# Replacements in a minibinder for aphid MOB kinase activator-like 2

The starting design was a helical minibinder of 89 residues: MSELERELEELLAEVEEYEARLEAVYESYARNGEEPEKAANAKKMLAALRRNRAQLALYQKFPELFTSSSDIRDARRMIREARQFLRSL

Its target was MOB kinase activator-like 2 from Aphididae: MGKGRKTKDKESLCSDDNKLYLEEAVLEKKLPDIDLRILVEIPNGIDFNEWLASHTISIFDNTNLIYGTISEFCTISGCPDMVGPNYRSYLWFDEKGKKSRVAAPLYIDYVMTYVQKTINDETIFPTKYANEFPVGFEVVVRKILRLLFHVIAHLYHSHFRELVLLNLHSHLNCVFAHLSVFNHRYQLIELRETEILQDLVVALKILGNDGETTADDESSDEYKGVINKEPTMSYADPPINMFPNPSPTNTQTLATHIDNF

In silico complex, binder last:
């Protein structure tokens, strides 16, 4: 059992920004030395909705696999709220659009169940050549990627120590890098959602900053220390993620998200 | 991992071969305006192979994202289907 309990004075006194995923020792095993932006450039002749679907499924499959391996550490008592970096809280919208605080394991189950059901729906993600994507497919993709970002953010914030112990942190970094370059290329997730992990984007050099920091502009940079200061609700909790707590909210989903791989 | 990389390299080369052949078939029928059903089928098969190739290329370059062999099996199935279609022409 890690700890992350209250006995950590350093958590209450040191800083709200103690971010294990940014520590130098953990960053030593960086991403593959390739220009990651190449991974998301649409090849000649590929339909854009097919491209969106392919990457969305890959990001989901990998997120689901990683969460499944550490899900025993994400408990109702240990994670009574869904929280990400800078203590960003995520609220769940029920079928009636009502916001509620939901423990992280329940939140993540709702997300993974919703995404899996949506990907398996032929009217949304067609697998047969004759079927076309629905009008508004991009809106569905944007919702899925935003929810998966919430899950990834929670893993970094609350379970990164366990991921390091299980040697899964580099895999999580790879999934995050994939999502980040995909989002950067196609602008699928609002900046307000992704800004809480922008420091990790820079630290992992995901967008090819070539190792050069613009550190000198930061020299007048006392403002730098406050840039990520709002531990806000993901407010606006954009109601659009409310597919009605679909039947997959059947709680057995905790038992199934490993099975989705 | 080098085993997965080798398998993906070989498979990607085969997928690209069939993409090129399907593209040539599509362009020939589209230019002539003949056989619209065959042209449409070639276009659909080409799109499916291209989507699958993009996924396999991602895993070749970023093996850490590879979670199952389903994309490999799909590629082999699509190649067989393309081969059968091309033989029927």
């Amino acid at each position: 059992m890690g700890k992350g309990r209250k006995t950590k004075d350093k958590e209450s006194l040191c800083s709200d920004d103690n971010k294990l995923y940014l520590e130098e020792a953990v960053l030593e095993k960086k991403l593959p030395d390739i220009d990651l932006r190449i991974l998301v450039e649409i090849p000649n002749g590929i339909d854009f909705n097919e491209w969106l679907a392919s990457h969305t499924i890959s990001i989901f499959d990998n997120t689901n696999l990683i969460y499944g391996t550490i899900s025993e550490f994400c408990t109702i008592s240990g994670c009574p709220d869904m929280v990400g970096p800078n203590y960003r809280s995520y609220l769940w919208f029920d079928e009636k659009g009502k916001k509620s605080r939901v423990a992280a394991p329940l939140y993540i189950d709702y997300v993974m169940t919703y995404v899996q059901k949506t990907i398996n729906d032929e009217t949304i993600f067609p697998t047969k050549y004759a079927n076309e994507f629905p009008v508004g497919f991009e809106v569905v993709v944007r919702k899925i990627l935003r929810l998966l970002f919430h899950v990834i953010a929670h893993l970094y914030h609350s379970h990164f120590r366990e991921l390091v112990l299980l040697n899964l942190h580099s895999h999580l970094n790879c999934v995050f890098a994939h999502l980040s370059v995909f989002n950067h290329r196609y602008q699928l997730i609002e900046l307000r959602e992704t800004e809480i992990l922008q420091d990790l984007v820079v630290a992992l050099k995901i967008l090819g900053n070539d190792g050069e920091t613009t550190a000198d502009d930061e020299s007048s940079d006392e403002y730098k220390g406050v840039i990520n200061k709002e531990p806000t609700m993901s407010y606006a909790d954009p109601p659009i993620n409310m597919f009605p707590n679909p039947s997959p909210t059947n709680t057995q989903t905790l038992a199934t998200h490993i099975d989705n791989f | 991992m080098s085993e997965l990389e080798r398998e993906l390299e070989e498979l990607l080369a085969e997928v690209e071969e069939y993409e090129a052949r399907l593209e040539a078939v599509y362009e020939s029928y589209a230019r002539n305006g003949e056989e619209p059903e065959k042209a449409a089928n070639a276009k659909k098969m080409l799109a499916a192979l291209r989507r699958n190739r993009a996924q396999l290329a991602l895993y070749q370059k970023f093996p850490e994202l590879f979670t199952s062999s389903s994309d490999i099996r799909d590629a082999r199935r699509m190649i067989r289907e393309a081969r059968q279609f091309l033989r029927s022409l």

All structures and binding outcomes here were predicted by computation, and none was measured.

The binder lay against the target through helix 2 and the following loop. Along the helix, K44 and A48 met target Y129, R51 formed a salt bridge with target E50, and A54 rested on target W51. Farther on, binder L58, F62 and L65 covered a largely nonpolar patch that included target L39, C174 and H178.

## Trial 1: M78->R

M78->R, in helix 3, was predicted to be helpful and entered the working design. Methionine had made no lasting target contact, and arginine only grazed target T127, while binder L58 lost contact with target L39. These contacts did not explain the gain.

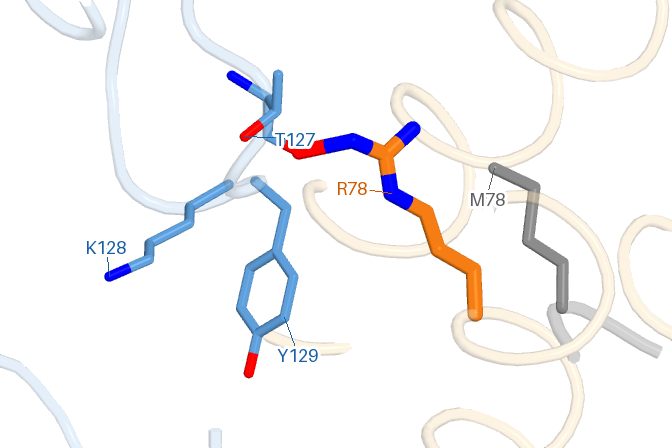
M78->R beside target T127, K128 and Y129, with the old side chain gray, the new one orange and target residues blue. Only one of the repeated predictions is pictured each time, with dashes for its possible hydrogen bonds; the description keeps to bonds found in a majority of the models.

## Trial 2: F62->M and D71->N

Together, F62->M in the loop and D71->N in helix 3 were predicted to be helpful, and both were kept. Methionine retained the ring's contacts with target P32, L39 and C174 and also reached L36, perhaps because a flexible chain fitted this nonpolar patch better. Position 71 stayed off the interface. The binder shifted, so that R53 hydrogen-bonded to the backbone of target N44, A54 met target I46 and K61 met target I38. Neither replacement could be credited alone.

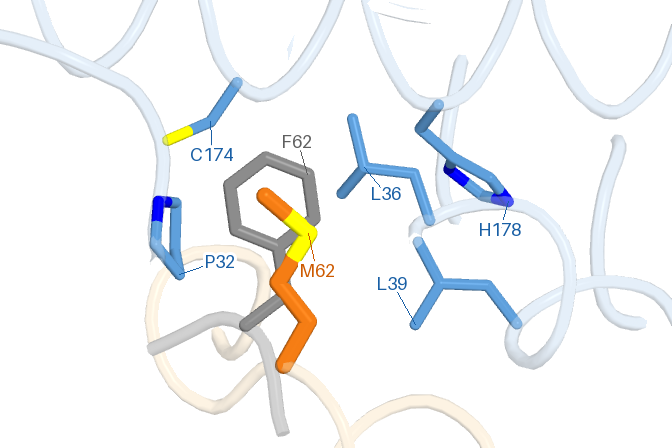
F62->M with target P32, L36, L39 and C174.

## Trial 3: A47->S, F66->Q and S68->N

A47->S in helix 2, with F66->Q and S68->N in the loop, was predicted to be harmful and was dropped. None of the old residues had steadily touched the target, and of the new ones only S47 did, hydrogen-bonding to the backbone of target D47. The binder moved, gaining a salt bridge from K44 to target E132 but losing the links from R53 to target N44 and A54 to target I46. Those losses may have outweighed the new polar contacts.

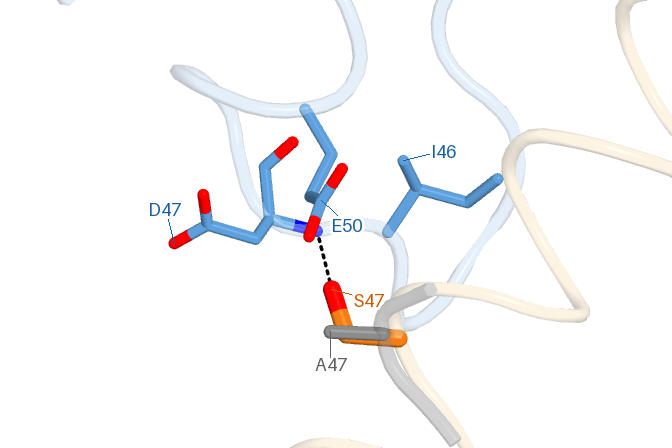
A47->S near target I46, D47 and E50, with the old binder laid onto the new pose.

## Trial 4: L11->Y, L12->N and R73->M

The prediction for L11->Y and L12->N in helix 1, plus R73->M in helix 3, was strongly harmful, so the working design stood. None of these positions had held a target contact, yet the variant could not be placed reliably. Removing two leucines may have disturbed the binder's own helical packing.

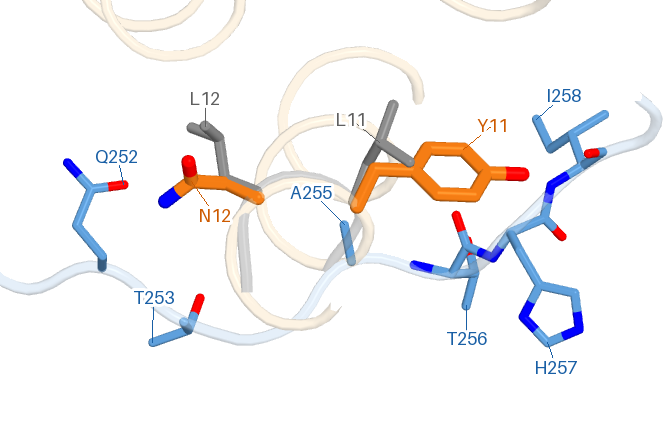
L11->Y and L12->N laid onto the earlier pose, near target Q252, T256 and I258.

## Trial 5: F66->Q

On its own, the loop replacement F66->Q was predicted to be very harmful and was discarded. Unlike phenylalanine, glutamine engaged the target, touching its L65 and H171 and making a backbone hydrogen bond to its N62. However, the binder shifted, taking R53 and A54 away from the target's N44 and I46. Contacts gained at the loop seemed to come at the expense of helix 2.

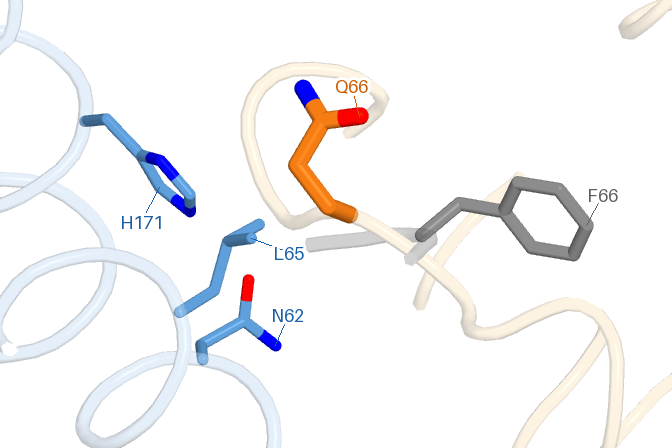
F66->Q with target N62, L65 and H171.

## Trial 6: M45->L and K61->R

M45->L and K61->R, both in helix 2, were predicted to be helpful and were carried forward. Lysine had hydrogen-bonded to the backbone of target I38, whereas arginine, in a shifted pose, bonded to those of target I38, L39 and E41. Its guanidinium group offers several donors, which suits a cluster of backbone carbonyls. L45 brushed target Y129, where methionine had made no steady contact. Arginine seemed the likelier contributor, but it was not tested separately.

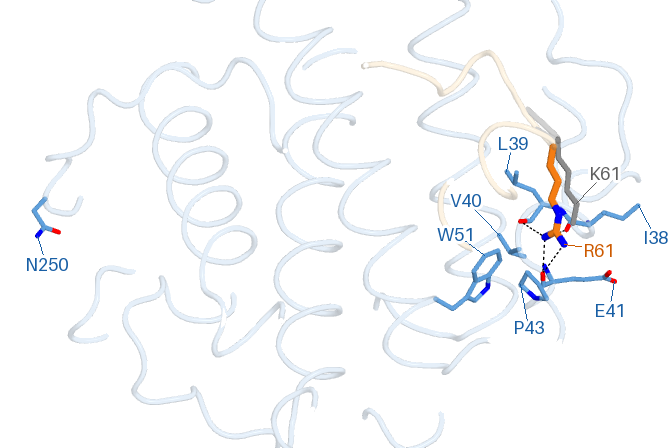
K61->R with target I38, L39, V40 and E41.

## Trial 7: R51->S, F66->Q and T67->S

Combining R51->S in helix 2 with F66->Q and T67->S in the loop was predicted to be severely harmful, and none was kept. S51 touched target I46 and hydrogen-bonded to target S54, but gave up arginine's salt bridge to target E50 and its bond to the backbone of target P126. S67 hydrogen-bonded to target N62, which threonine had leaned on, and Q66 found no partner. The binder also slid, losing R53's hold on target N44 and I46. Since F66->Q had been damaging alone, the serines' share was unclear.

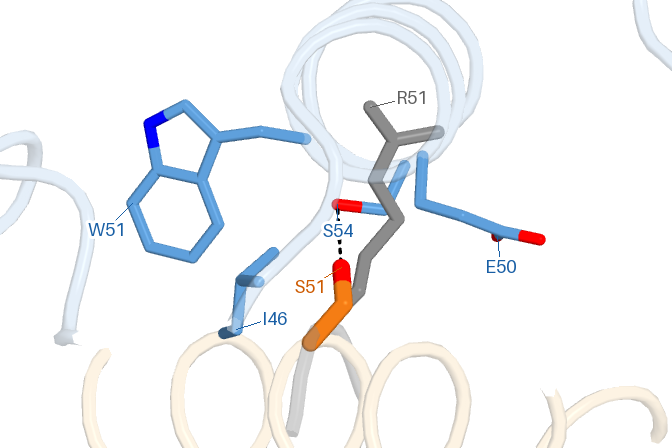
R51->S near target I46, E50 and S54, with the old binder laid onto the new pose.

## Trial 8: R50->I and R51->Y

R50->I and R51->Y, neighbors in helix 2, were predicted to be very harmful and were set aside. R50 had lain against target I46, and R51 had bonded to target E50 and P126. The variant had no dependable placement, plausibly because it removed two positive charges near the acidic target E50.

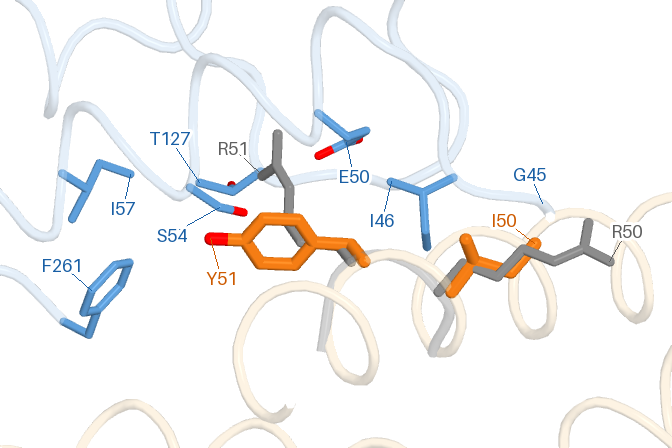
R50->I and R51->Y laid onto the earlier pose, near target I46, E50 and T127.

## Trial 9: R51->S, Q55->M and T67->S

R51->S and Q55->M in helix 2, with T67->S in the loop, were predicted to be harmful, leaving the working design unchanged. S51 again traded target E50 and P126 for I46 and S54. M55 settled against target S54 and H55, where glutamine had only skimmed S54, and S67 kept just a faint contact with target N62. The shifted binder lost R53's contacts too. The setback was smaller than in trial 7, possibly because F66 remained or M55 compensated.

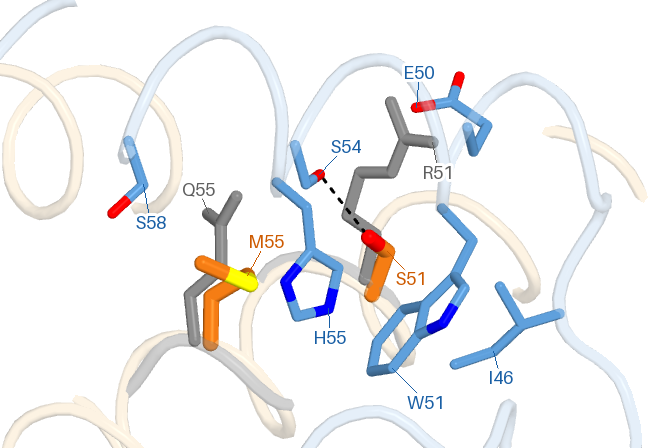
R51->S and Q55->M near target E50, S54 and H55, with the old binder laid onto the new pose.

## Trial 10: Q55->S, L58->I and N71->D

Q55->S and L58->I in helix 2, with N71->D in helix 3, were predicted to be helpful and joined the working design. Leucine had faced target L39 and H178, whereas isoleucine lay against target W51, S54 and H55. Binder L65 picked up target L39, and M62 reached target I34. S55, like glutamine, only grazed target S54, and the restored D71 made no steady contact. A better nonpolar fit may have been responsible, though no replacement was isolated.

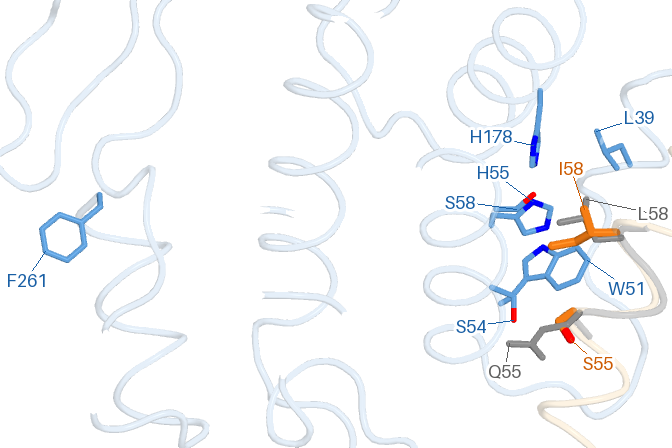
L58->I and Q55->S with target L39, W51, S54, H55 and H178.

## Trial 11: T67->P

In the loop, T67->P was predicted to be strongly harmful and was rejected. Threonine had touched target N62 and L65, and proline held neither. Binder F66 took up contacts there, but binder L65 lost target L39 and its backbone hydrogen bond to target N62. Proline restricts the backbone and lacks an amide hydrogen, so it probably reshaped the loop.

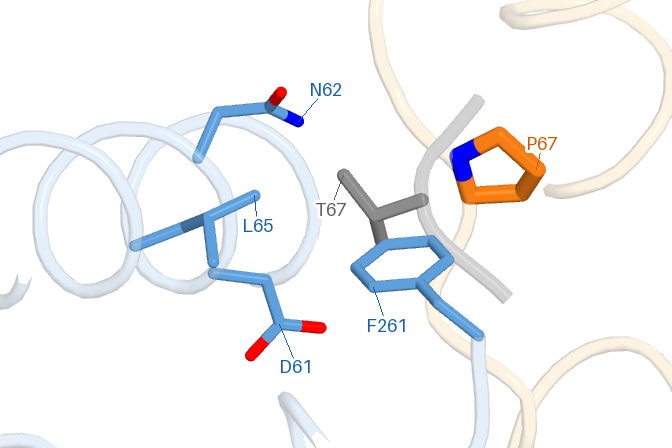
T67->P with target D61, N62 and L65.

## Trial 12: A57->E and L65->N

Pairing A57->E in helix 2 with L65->N in the loop was predicted to be severely harmful, and neither was retained. A57 had lightly touched target P43 and W51, while binder L65 had nestled among target L39, C174 and H178. No trustworthy pose emerged. Glutamate may have crowded a tight spot, or asparagine may have been too polar for leucine's site.

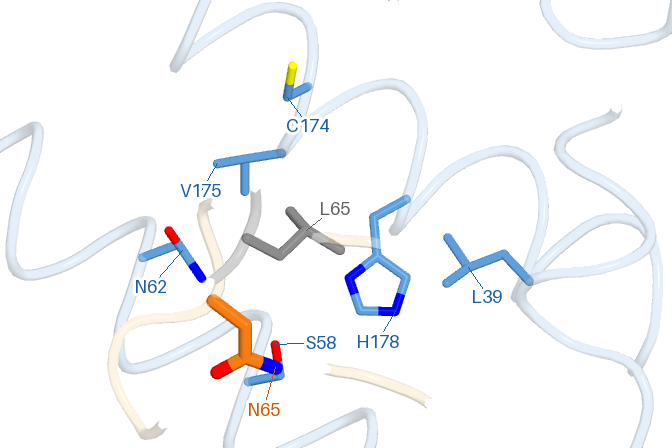
L65->N laid onto the earlier pose, near target L39, N62, C174 and H178.

## Trial 13: R53->K and A54->I

The helix 2 replacements R53->K and A54->I were predicted to be very harmful and were dropped. Lysine kept the charge but lost arginine's contacts with target N44 and I46. I54 touched target W51 and S54, where alanine had touched I46 and W51. Binder A48, I58 and Y59 also lost links to target Y129, W51 and S58, respectively. Either lysine's different bonding geometry or isoleucine's bulk could have loosened the helix's fit.

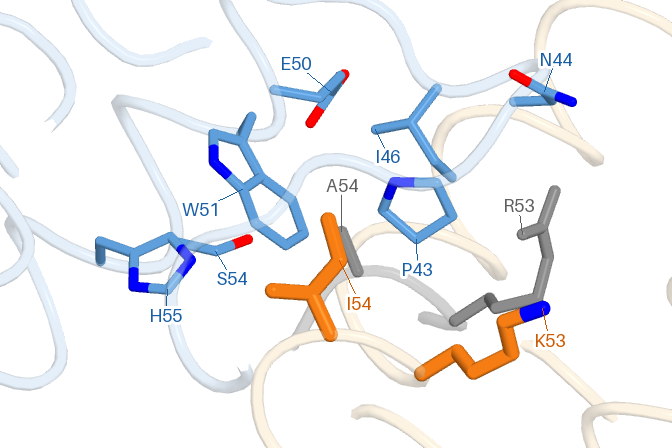
R53->K and A54->I with target N44, I46, W51 and S54.

## Trial 14: R51->L

Made alone, R51->L in helix 2 was predicted to be strongly harmful and was not adopted. Leucine touched target W51 but lost arginine's interactions with target E50, P126 and T127. The binder moved, and R53 and A54 came away from the target's N44 and I46. As with serine, this suggested that arginine's charge and reach helped hold the helix in position.

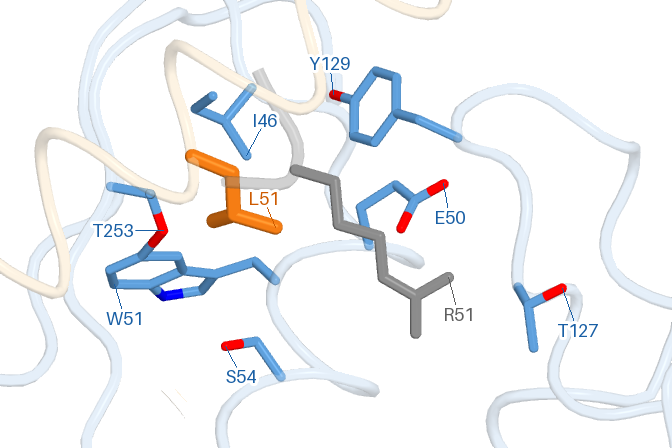
R51->L with target E50, W51 and T127.

## Trial 15: R53->M, E64->D and L65->I

R53->M in helix 2, with E64->D and L65->I in the loop, was predicted to be severely harmful, so the working design stood. The variant could not be positioned with confidence. Methionine could not reproduce R53's hydrogen bond to target N44, aspartate may have fallen short of target P32 and C174, and isoleucine may have fitted poorly among target L39, C174 and H178. These possibilities could not be separated.

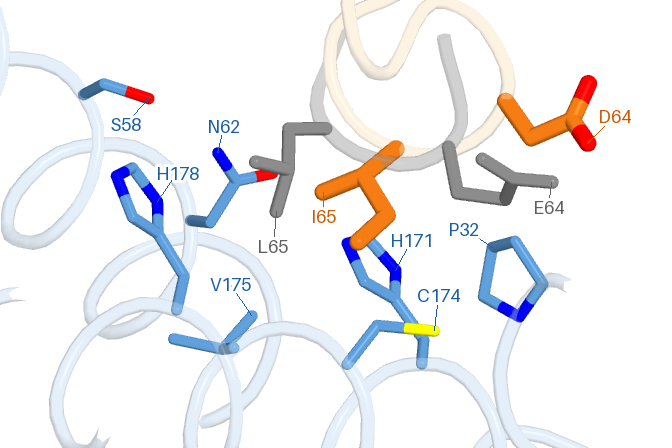
L65->I and E64->D with target P32, N62, C174 and H178.

## Trial 16: R53->P and L65->G

R53->P in helix 2 and L65->G in the loop were predicted to be very harmful and were discarded. No reliable complex emerged. Proline removed the side chain that reached target N44 and I46 and may have kinked the helix, while glycine left nothing to cover target L39, C174 and H178.

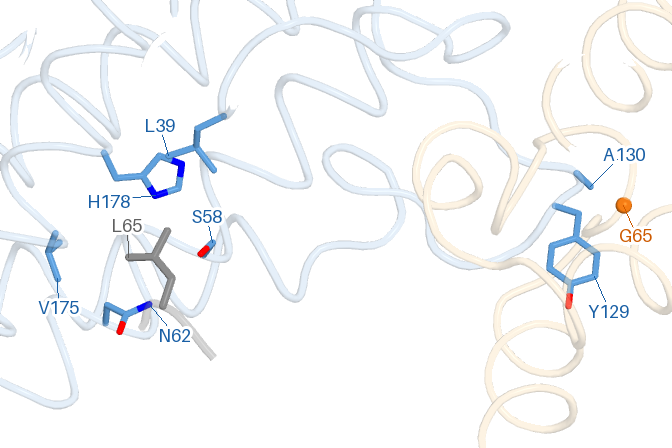
L65->G laid onto the earlier pose, near target L39, N62 and H178.

## The final design

The best design overall came from trial 10: MSELERELEELLAEVEEYEARLEAVYESYARNGEEPEKAANAKKLLAALRRNRASLAIYQRMPELFTSSSDIRDARRRIREARQFLRSL

It carried M45->L, Q55->S, L58->I, K61->R, F62->M and M78->R, with R78 now resting on target Y129. It was predicted to be far better than the start, and its interface was modelled with confidence.

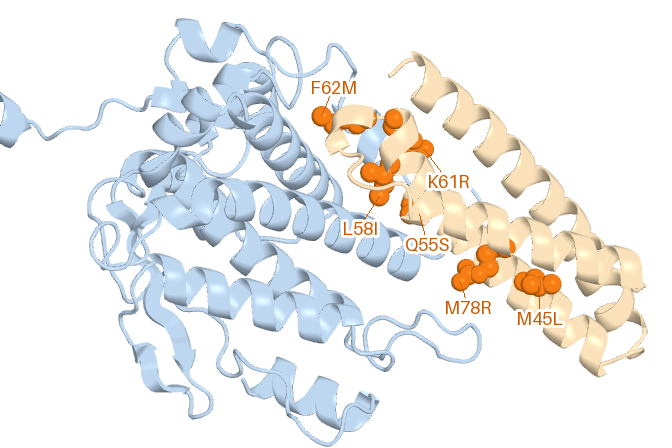
The final complex, with the target pale blue, the binder pale orange and side chains that differ from the start as orange spheres.

## What this target wants from a binder

The predictions favored an interface carried by helix 2 and its following loop. They favored arginine at binder position 51 for target E50 and P126, at 53 for the backbone of target N44, and at 61 for the backbones of target I38, L39 and E41. Among nonpolar residues, they favored a small A54 against target I46 and W51, a branched I58 beside that tryptophan, and a flexible M62 with a leucine at 65 over the patch around target L39 and C174. Binder K44, A48 and R78 covered target Y129.

The clearest predicted changes to avoid, each tested alone, were R51->L, T67->P and F66->Q, even though F66 made no steady target contact. Grouped replacements argued more tentatively against replacing R53 or binder L65, adding bulk at 54 or charge at 57, and disturbing the leucines at 11 and 12. New contacts elsewhere never made up for a pose that drew R53 and A54 away from the target's N44 and I46.